# A nanobody on the helical patch of a Rotaria Apple domain

How does a binder cover a water-avoiding patch while also satisfying the charges around it? That is the problem posed by this site on an Apple domain-containing protein from an unclassified Rotaria, where a helix exposes methionine, valine and isoleucine between charged side chains. The binder is a 118-residue nanobody, and the target sequence may be just one domain of its protein. Every structure here is a model, and every binding outcome is a prediction from the modelled interface, not a measurement.

Target sequence: MMMLLMVDSEFQYLNLSSQPLATNTVTNIRQCQMMCVIQEQCRTINFHESTNQCELFADTPGNGGVISTRFGTKAMVTIDGTRIPAG

Starting nanobody: QVQLVESGGGLVQAGGSLRLSCAASGSISSILVMGWYRQAPGKERELVAAIFTSDGDTYYADSVKGRFTISRDNAKNTVYLQMNSLKPEDTAVYYCAAKLYGSYRLYWGQGTQVTVSS

Predicted complex (target, then binder):
């Protein structure tokens, strides 16, 4: 809804020192999405289906990281929220 | 822009229940997600529960799952947090938050204190 889903995809930082905002275990991708949507800094998630791990990231593909193919992982990226209001 | 007003906080014995309310006004048709955060003294604000306005899907933090229920009324202007089986660890200021379409900014209420005594 607010985020674009990419199946069999994983967001990875180009800078190996960069870390996610958070990593949590959730029951499904909707919960992972919800955690991101309600957090001001979050822009991208990975959801790993085999482990139910949800990773939240402050950056988007093409701005600090890339999307790579990874079976069993889904990535979601915020859409239409790329404009940052002043203040 | 939206204004959020919480109510329903108070002092309660462990094992008791409280129901928090959050009334939204202003540009409410643009609200995409509403939720509850809490902040205990000396701790960072943490997400407790959230609800998508489009389909009513919900999220709960592990620490409250099975005890707290988030809901939204049919008018879509008010969300509730039903808090059952309260524990002293639930003591915090509870904040209502909303995310609107087209902005990454969260709108916050003033907060309502919940104190759970043992």
């Amino acid at each position: 809804m607010m985020m674009l889903l990419m199946v069999d995809s994983e967001f990875q930082y180009l800078n190996l020192s960069s870390q996610p905002l958070a990593t949590n275990t959730v029951t499904n991708i909707r919960q992972c999405q919800m955690m991101c949507v309600i957090q001001e800094q979050c822009r991208t998630i990975n959801f790993h289906e085999s482990t139910n791990q949800c990773e939240l990231f402050a950056d988007t593909p093409g701005n600090g990281g890339v999307i790579s193919t990874r079976f069993g992982t889904k990535a979601m990226v915020t859409i239409d929220g790329t404009r940052i209001p002043a203040g | 822009q939206v204004q959020l007003v919480e109510s329903g906080g108070g002092l309660v014995q462990a094992g008791g229940s409280l129901r928090l309310s959050c009334a939204a006004s202003g540009s409410i048709s643009s609200i995409l997600v509403m939720g509850w955060y809490r902040q205990a003294p000396g701790k960072e604000r943490e997400l407790v529960a959230a609800i998508f306005t489009s389909d009513g899907d919900t999220y709960y933090a592990d620490s409250v799952k099975g005890r707290f229920t988030i809901s939204r009324d049919n008018a879509k202007n008010t969300v509730y947090l039903q808090m059952n089986s309260l524990k002293p660890e639930d003591t915090a200021v509870y904040y209502c938050a909303a995310k609107l379409y087209g902005s990454y900014r969260l709108y916050w209420g003033q907060g309502t204190q919940v104190t759970v005594s043992s």

Numbering runs sequentially along each chain and follows no antibody scheme. Initially, binder V33, Y37, L47, A50, F52 and Y59 cover the helical patch formed by target M34, M35, V37 and I38. Binder D55 and D57 form salt bridges with target R30, while CDR3 reaches target E40, R43 and T78. Each round alters the parent, meaning the best design so far, and is compared with it. Substitutions are always in the binder.

## CDR1 and CDR2 along the helix

Round 1 changes L to E at position 32 and V to I at position 33, both in CDR1. The pair is predicted to be very harmful, and the parent stays. In the parent, L32 lies against target M2 and V33 against target M34, V37 and I38; the variant has no reliable docking arrangement. A carboxylate beside a methionine could be costly to strip of water, but this round cannot separate the substitutions.

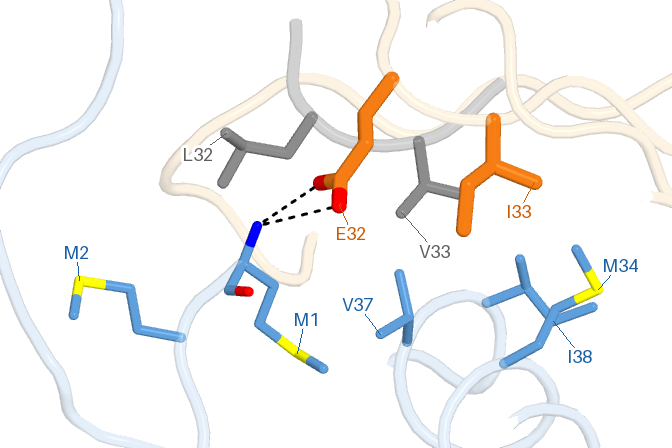
L to E at 32 and V to I at 33 near target M2, M34, V37 and I38, with old side chains gray, new ones orange and target residues blue. Each close-up shows one of several predicted models, with close polar atoms joined by dashes; the description keeps to bonds found in a majority of the models.

Round 2 combines T to I at position 58 and Y to L at position 59 in CDR2 with Y to H at position 101 in CDR3. It scores level with the parent and is not kept. L59 retains the tyrosine's contact with target M34 and M35 but not Q31, and binder A50 loses target M34. I58 and H101 only graze the target, so little of the nonpolar interface seems to change.

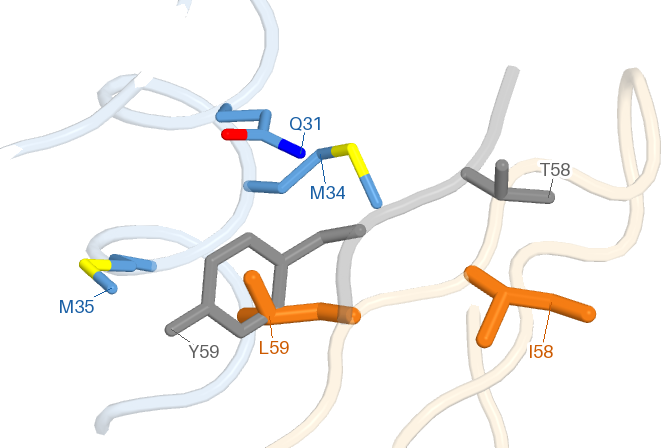
Y to L at 59 and T to I at 58, with target Q31, M34 and M35.

Round 3 tries V to Y at position 33, F to I at position 52 and Y to I at position 59. The variant scores far below the parent and is dropped. All three original residues touch target M34, and after their replacement the model finds no dependable placement. A bulky ring at 33 may crowd the helix while the branched isoleucines cover it differently, though no single cause is established.

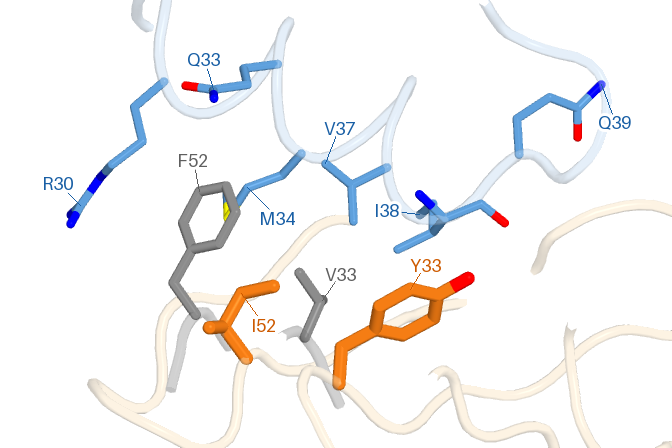
V to Y at 33 and F to I at 52, with target R30, M34, V37 and I38.

In round 4, V to I at position 33 comes with S to Y at position 54 in CDR2. Predicted affinity is essentially unchanged, so the parent stands. I33 touches target V37 and I38, but both it and binder A50 lose target M34. Binder K99 gains a hydrogen bond to the backbone of target Q39, and Y54, like the serine, finds no lasting partner. Gains and losses may cancel.

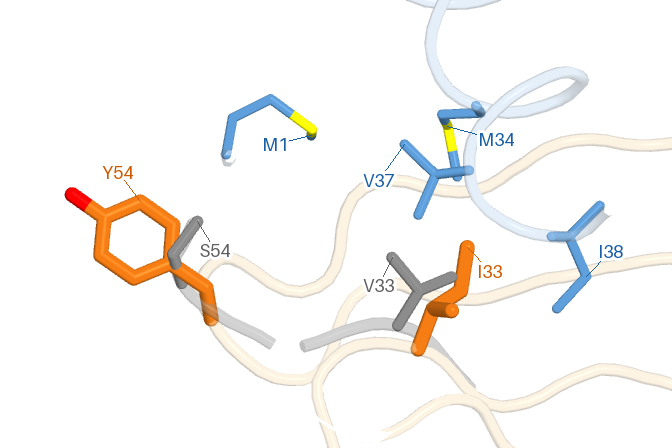
V to I at 33 and S to Y at 54, with target M1, M34, V37 and I38.

Round 5 tests Y to L at position 59 alone. It is predicted to be harmless but no improvement, and is set aside. Leucine again covers target M34 and M35 without Q31. Binder D57 picks up target M34, while binder V33, A50 and F52 lose target V37, M34 and R30, respectively. The flexible methionines apparently accept an aliphatic partner as readily as an aromatic one.

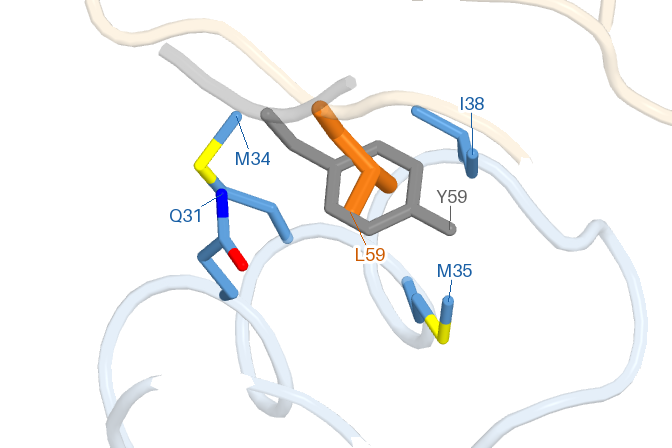
Y to L at 59, with target Q31, M34, M35 and I38.

## CDR3 and the target's loops

Round 6 makes three CDR3 substitutions: Y to S at position 101, G to E at position 102 and Y to L at position 104. Together they are expected to reduce affinity, and none is kept. The parent's Y101 has no stable contact and G102 only brushes target D80 and R83, but Y104 rests on target R43, T78 and G81 and hydrogen-bonds to T78. The variant's placement is uncertain. Losing that ring, or bringing a negative charge near target D80, could be responsible.

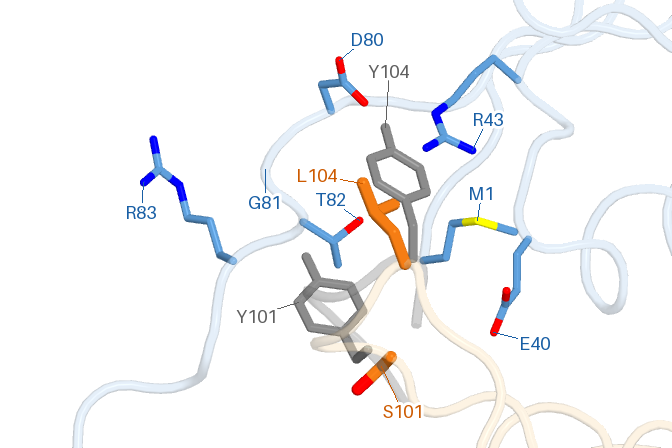
Y to L at 104 and Y to S at 101, with target R43, D80, G81 and R83.

Round 7 changes only L to Y at position 106 in CDR3. This is predicted to be strongly harmful, so leucine remains. L106 fits against target I38 and E40, and its backbone hydrogen-bonds to E40; with tyrosine, no convincing complex forms in the model. The larger, rigid ring plausibly cannot fit while the backbone stays close enough for that bond.

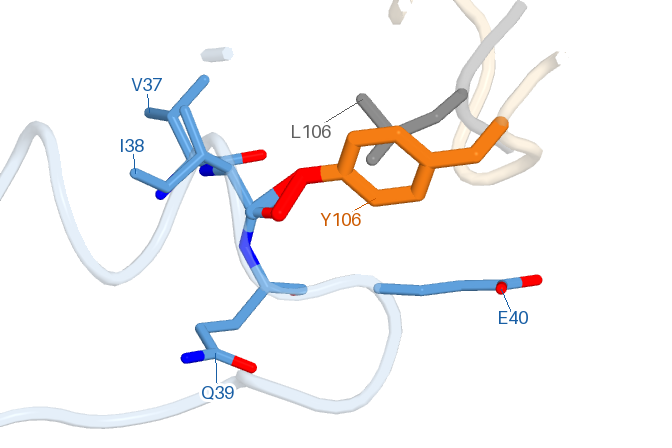
L to Y at 106, with target V37, I38, Q39 and E40.

## CDR1 over the hydrophobic patch

Round 8 takes V to I at position 33 by itself. It scores above the parent and becomes the new parent. I33 keeps all of valine's partners, target M34, V37 and I38. Binder K99 gains the hydrogen bond to the backbone of target Q39, while binder A50 loses target M34. An extra methylene probably fills the space better without changing the chemistry. In hindsight, glutamate at 32 is the likely problem in round 1, and tyrosine at 54 seems to offset the benefit in round 4.

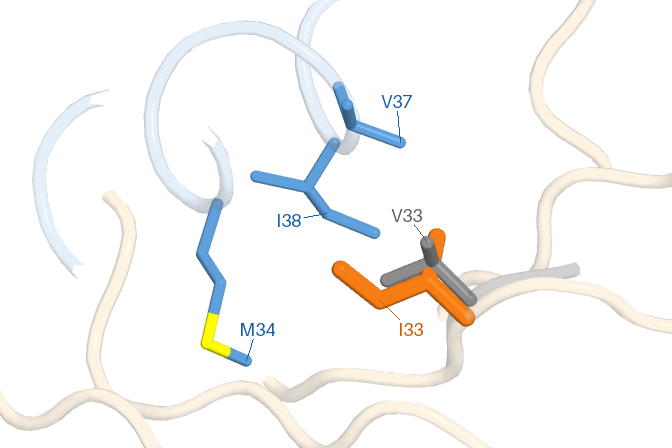
V to I at 33, with target M34, V37 and I38.

## The CDR3 tip and the CDR2 flank

Round 9 changes G to S at position 102. No real shift in affinity is predicted, and glycine stays. In this parent G102 skims target T82, whereas serine skims target M1 and G81. The position appears peripheral, with room for a small side chain but little for it to grip.

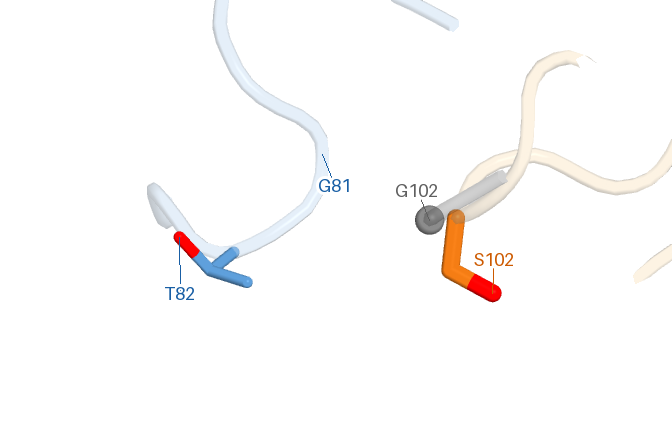
G to S at 102, with target G81 and T82.

Round 10 pairs T to L at position 58 with Y to V at position 104. A large reduction in affinity is expected, and the parent is retained. The backbone of T58 hydrogen-bonds to target Q31, and Y104 lies on target R43 and T78; the variant cannot be placed reliably. Since position 58 accepted isoleucine earlier, suspicion leans toward 104, where valine offers much less surface than a ring, but neither substitution is isolated.

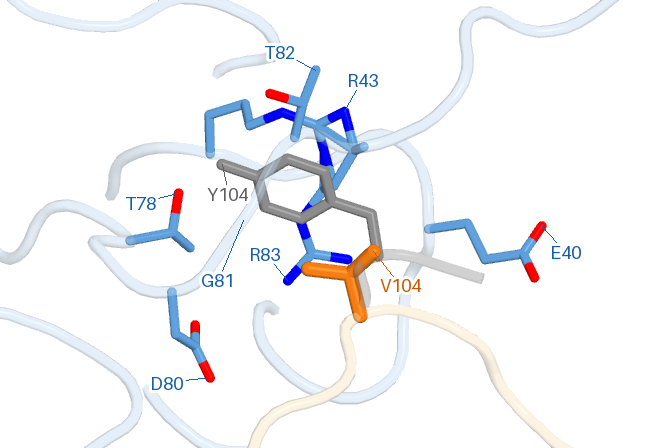
Y to V at 104, with target E40, R43, T78 and G81.

## CDR2 around target R30

Round 11 introduces F to L at position 52 and D to E at position 57. The pair scores about the same as the parent and is not adopted. F52 spans target R30, Q33, M34 and V37, whereas leucine touches target M1 and M34. E57 lies against target R30 and M34 without the aspartate's salt bridge. Binder L32 also loses target M2, and binder I33 loses target V37. The contacts do not explain why these losses cost so little, but the salt bridge from 57 looks dispensable.

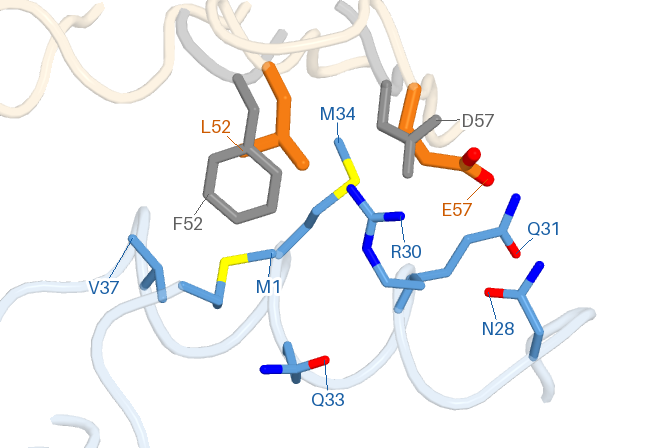
F to L at 52 and D to E at 57, with target M1, R30, Q33, M34 and V37.

Round 12 repeats F to L at position 52, now with D to S at position 55. This combination scores far below the parent and is discarded. Serine cannot supply the salt bridge from D55 to target R30, and the model no longer settles on a trustworthy complex. Because L52 was tolerated in the previous pairing, the lost charge at 55 is the stronger suspect, perhaps compounded by thinner packing at 52.

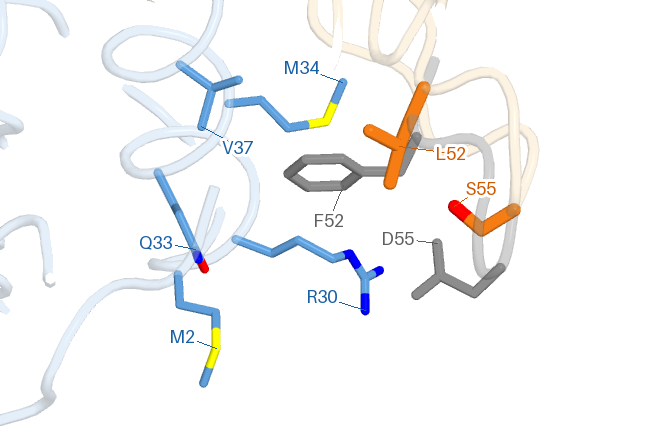
F to L at 52 and D to S at 55, with target R30, Q33, M34 and V37.

## CDR3 at the end of the helix

Round 13 changes Y to F at position 104 and R to P at position 105. The prediction is severe harm, and the parent carries on. Y104 normally contacts target R43 and T78, while R105 only brushes target E40; the variant has no well-defined binding position. Phenylalanine removes a hydroxyl, and proline restricts the backbone right beside L106. Either could unsettle the loop.

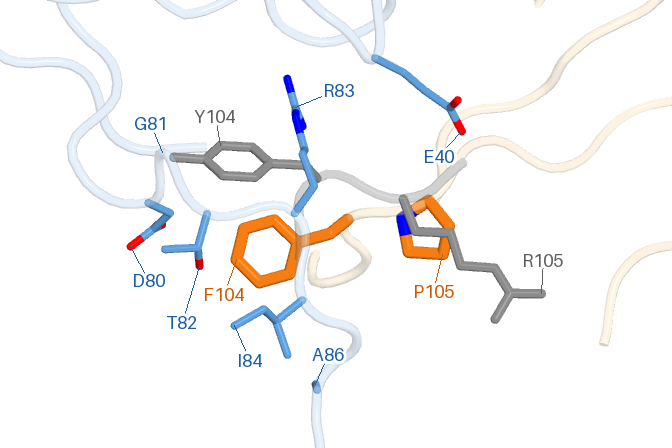
Y to F at 104 and R to P at 105, with target E40, D80, G81 and T82.

Round 14 changes K to I at position 99 in CDR3. It is expected to reduce affinity sharply, so lysine is kept. K99 lies against target V37 and hydrogen-bonds to the backbones of target V37 and Q39, whereas the isoleucine variant docks unreliably. Lysine's amino group suits the free carbonyls at a helix end, and a shorter, purely nonpolar side chain presumably leaves them unsatisfied.

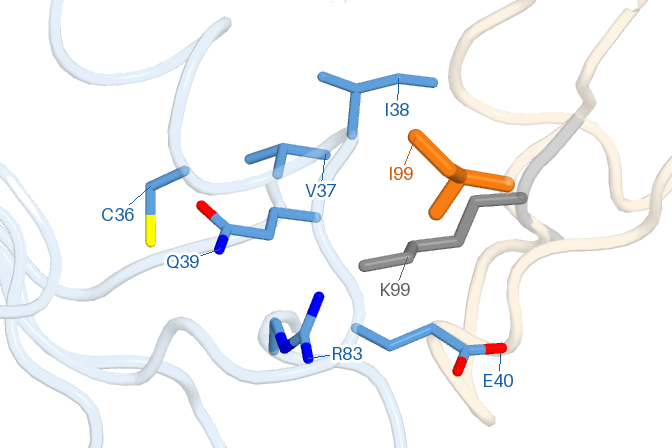
K to I at 99, laid onto the earlier design's pose, with target V37, I38, Q39 and E40.

## CDR2 at the start of the helix

Round 15 combines F to Y at position 52, D to L at position 55 and R to L at position 105. The set is predicted to be harmful and is not carried forward. Of phenylalanine's partners, Y52 keeps only target M34. L55 merely grazes target R30 where aspartate made a salt bridge, and position 105 stays in slight contact with target E40. Reduced packing and lost charge pairing could both contribute, echoing round 12.

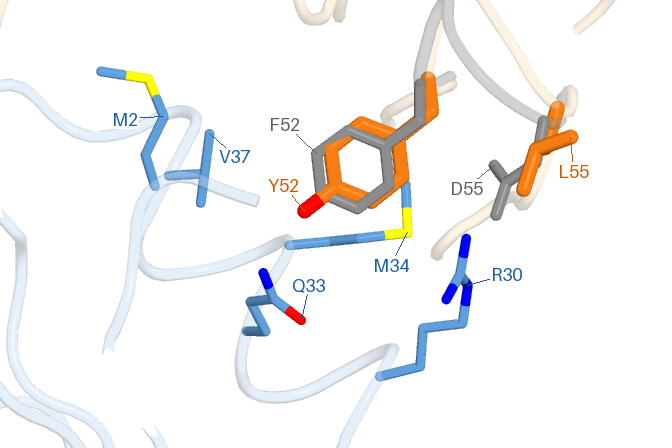
F to Y at 52 and D to L at 55, with target R30, Q33, M34 and V37.

Round 16 joins D to S at position 57 with Y to L at position 59. It is expected to enhance affinity, and both substitutions enter the parent. S57 gives up the salt bridge and only lightly touches target R30 and M34, while L59 retains target Q31, M34 and M35. Binder L32 gains target M1, and binder T58 loses its backbone bond to target Q31. Leucine alone was neutral in an earlier parent, so serine or the combination may matter, perhaps by removing a charge that is costly to bury beside the patch.

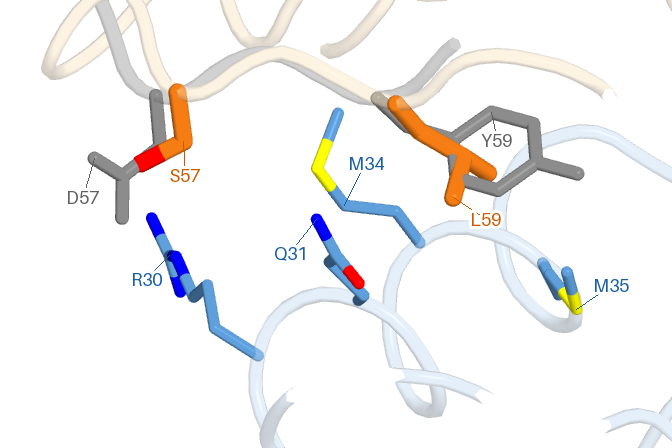
Y to L at 59 and D to S at 57, with target R30, Q31, M34 and M35.

## The edges of CDR1 and CDR3

Round 17 changes M to V at position 34 in CDR1, along with A to P at position 97 and S to T at position 103 in CDR3. The trio is predicted to be helpful and becomes the parent. Binder V34 barely reaches target I38, like the methionine before it. P97 newly brushes that residue, and position 103 still has no steady partner. Elsewhere, binder S54 gains a hydrogen bond to target R30. These sparse direct contacts do not explain the gain; a shift in loop shape is possible, and no one substitution can be credited.

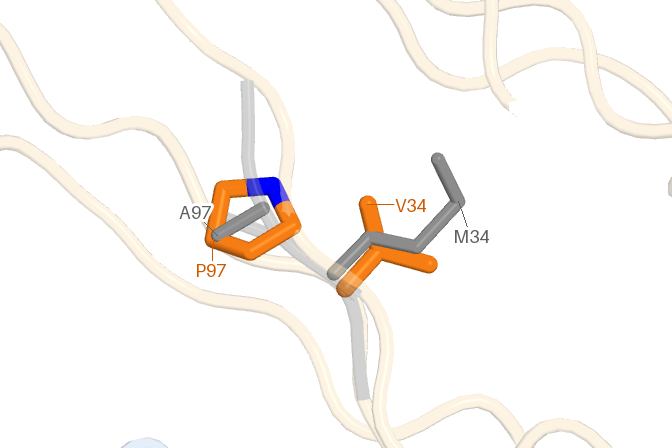
M to V at 34 and A to P at 97, with no target residue close enough to be drawn.

## What this target wants

The round 17 design is the best overall. It scores far above the start, with a confidently modelled interface, and carries I33, V34, S57, L59, P97 and T103.

Final nanobody: QVQLVESGGGLVQAGGSLRLSCAASGSISSILIVGWYRQAPGKERELVAAIFTSDGSTLYADSVKGRFTISRDNAKNTVYLQMNSLKPEDTAVYYCPAKLYGTYRLYWGQGTQVTVSS

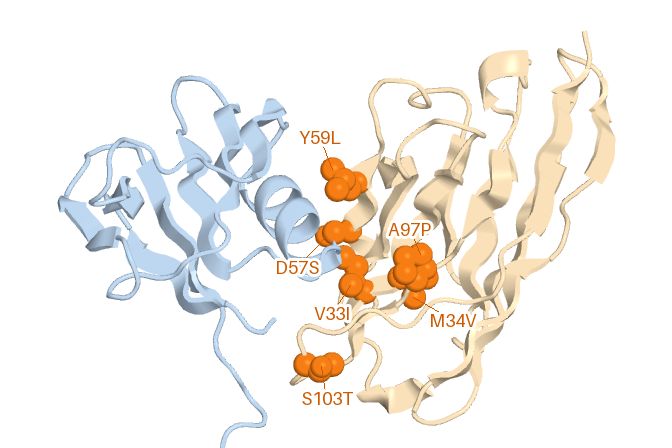
The whole final complex, with the target pale blue, the binder pale orange and side chains that differ from the start as orange spheres.

The predictions favor nonpolar coverage of target M34, M35, V37 and I38, supplied by binder L32, I33, L47, F52, L59 and L106. Isoleucine is preferred to valine at 33, and leucine can serve at 59. Framework Y37, never varied, both contacts target I38 and hydrogen-bonds to its backbone.

Around that patch, the models favor specific polar partners. Target R30 takes a salt bridge from binder D55 and hydrogen bonds from the small, neutral S54 and S57. Binder K99 serves the backbone of target V37 and Q39, the backbone of binder L106 bonds to target E40, and binder Y104 lies on target R43 and T78, hydrogen-bonding to the latter.

The clearest things to avoid, by these predictions, are isoleucine at 99 and tyrosine at 106, each tested alone. Evidence from combined substitutions also argues against glutamate at 32, tyrosine at 33, losing the carboxylate at 55 and replacing the tyrosine at 104.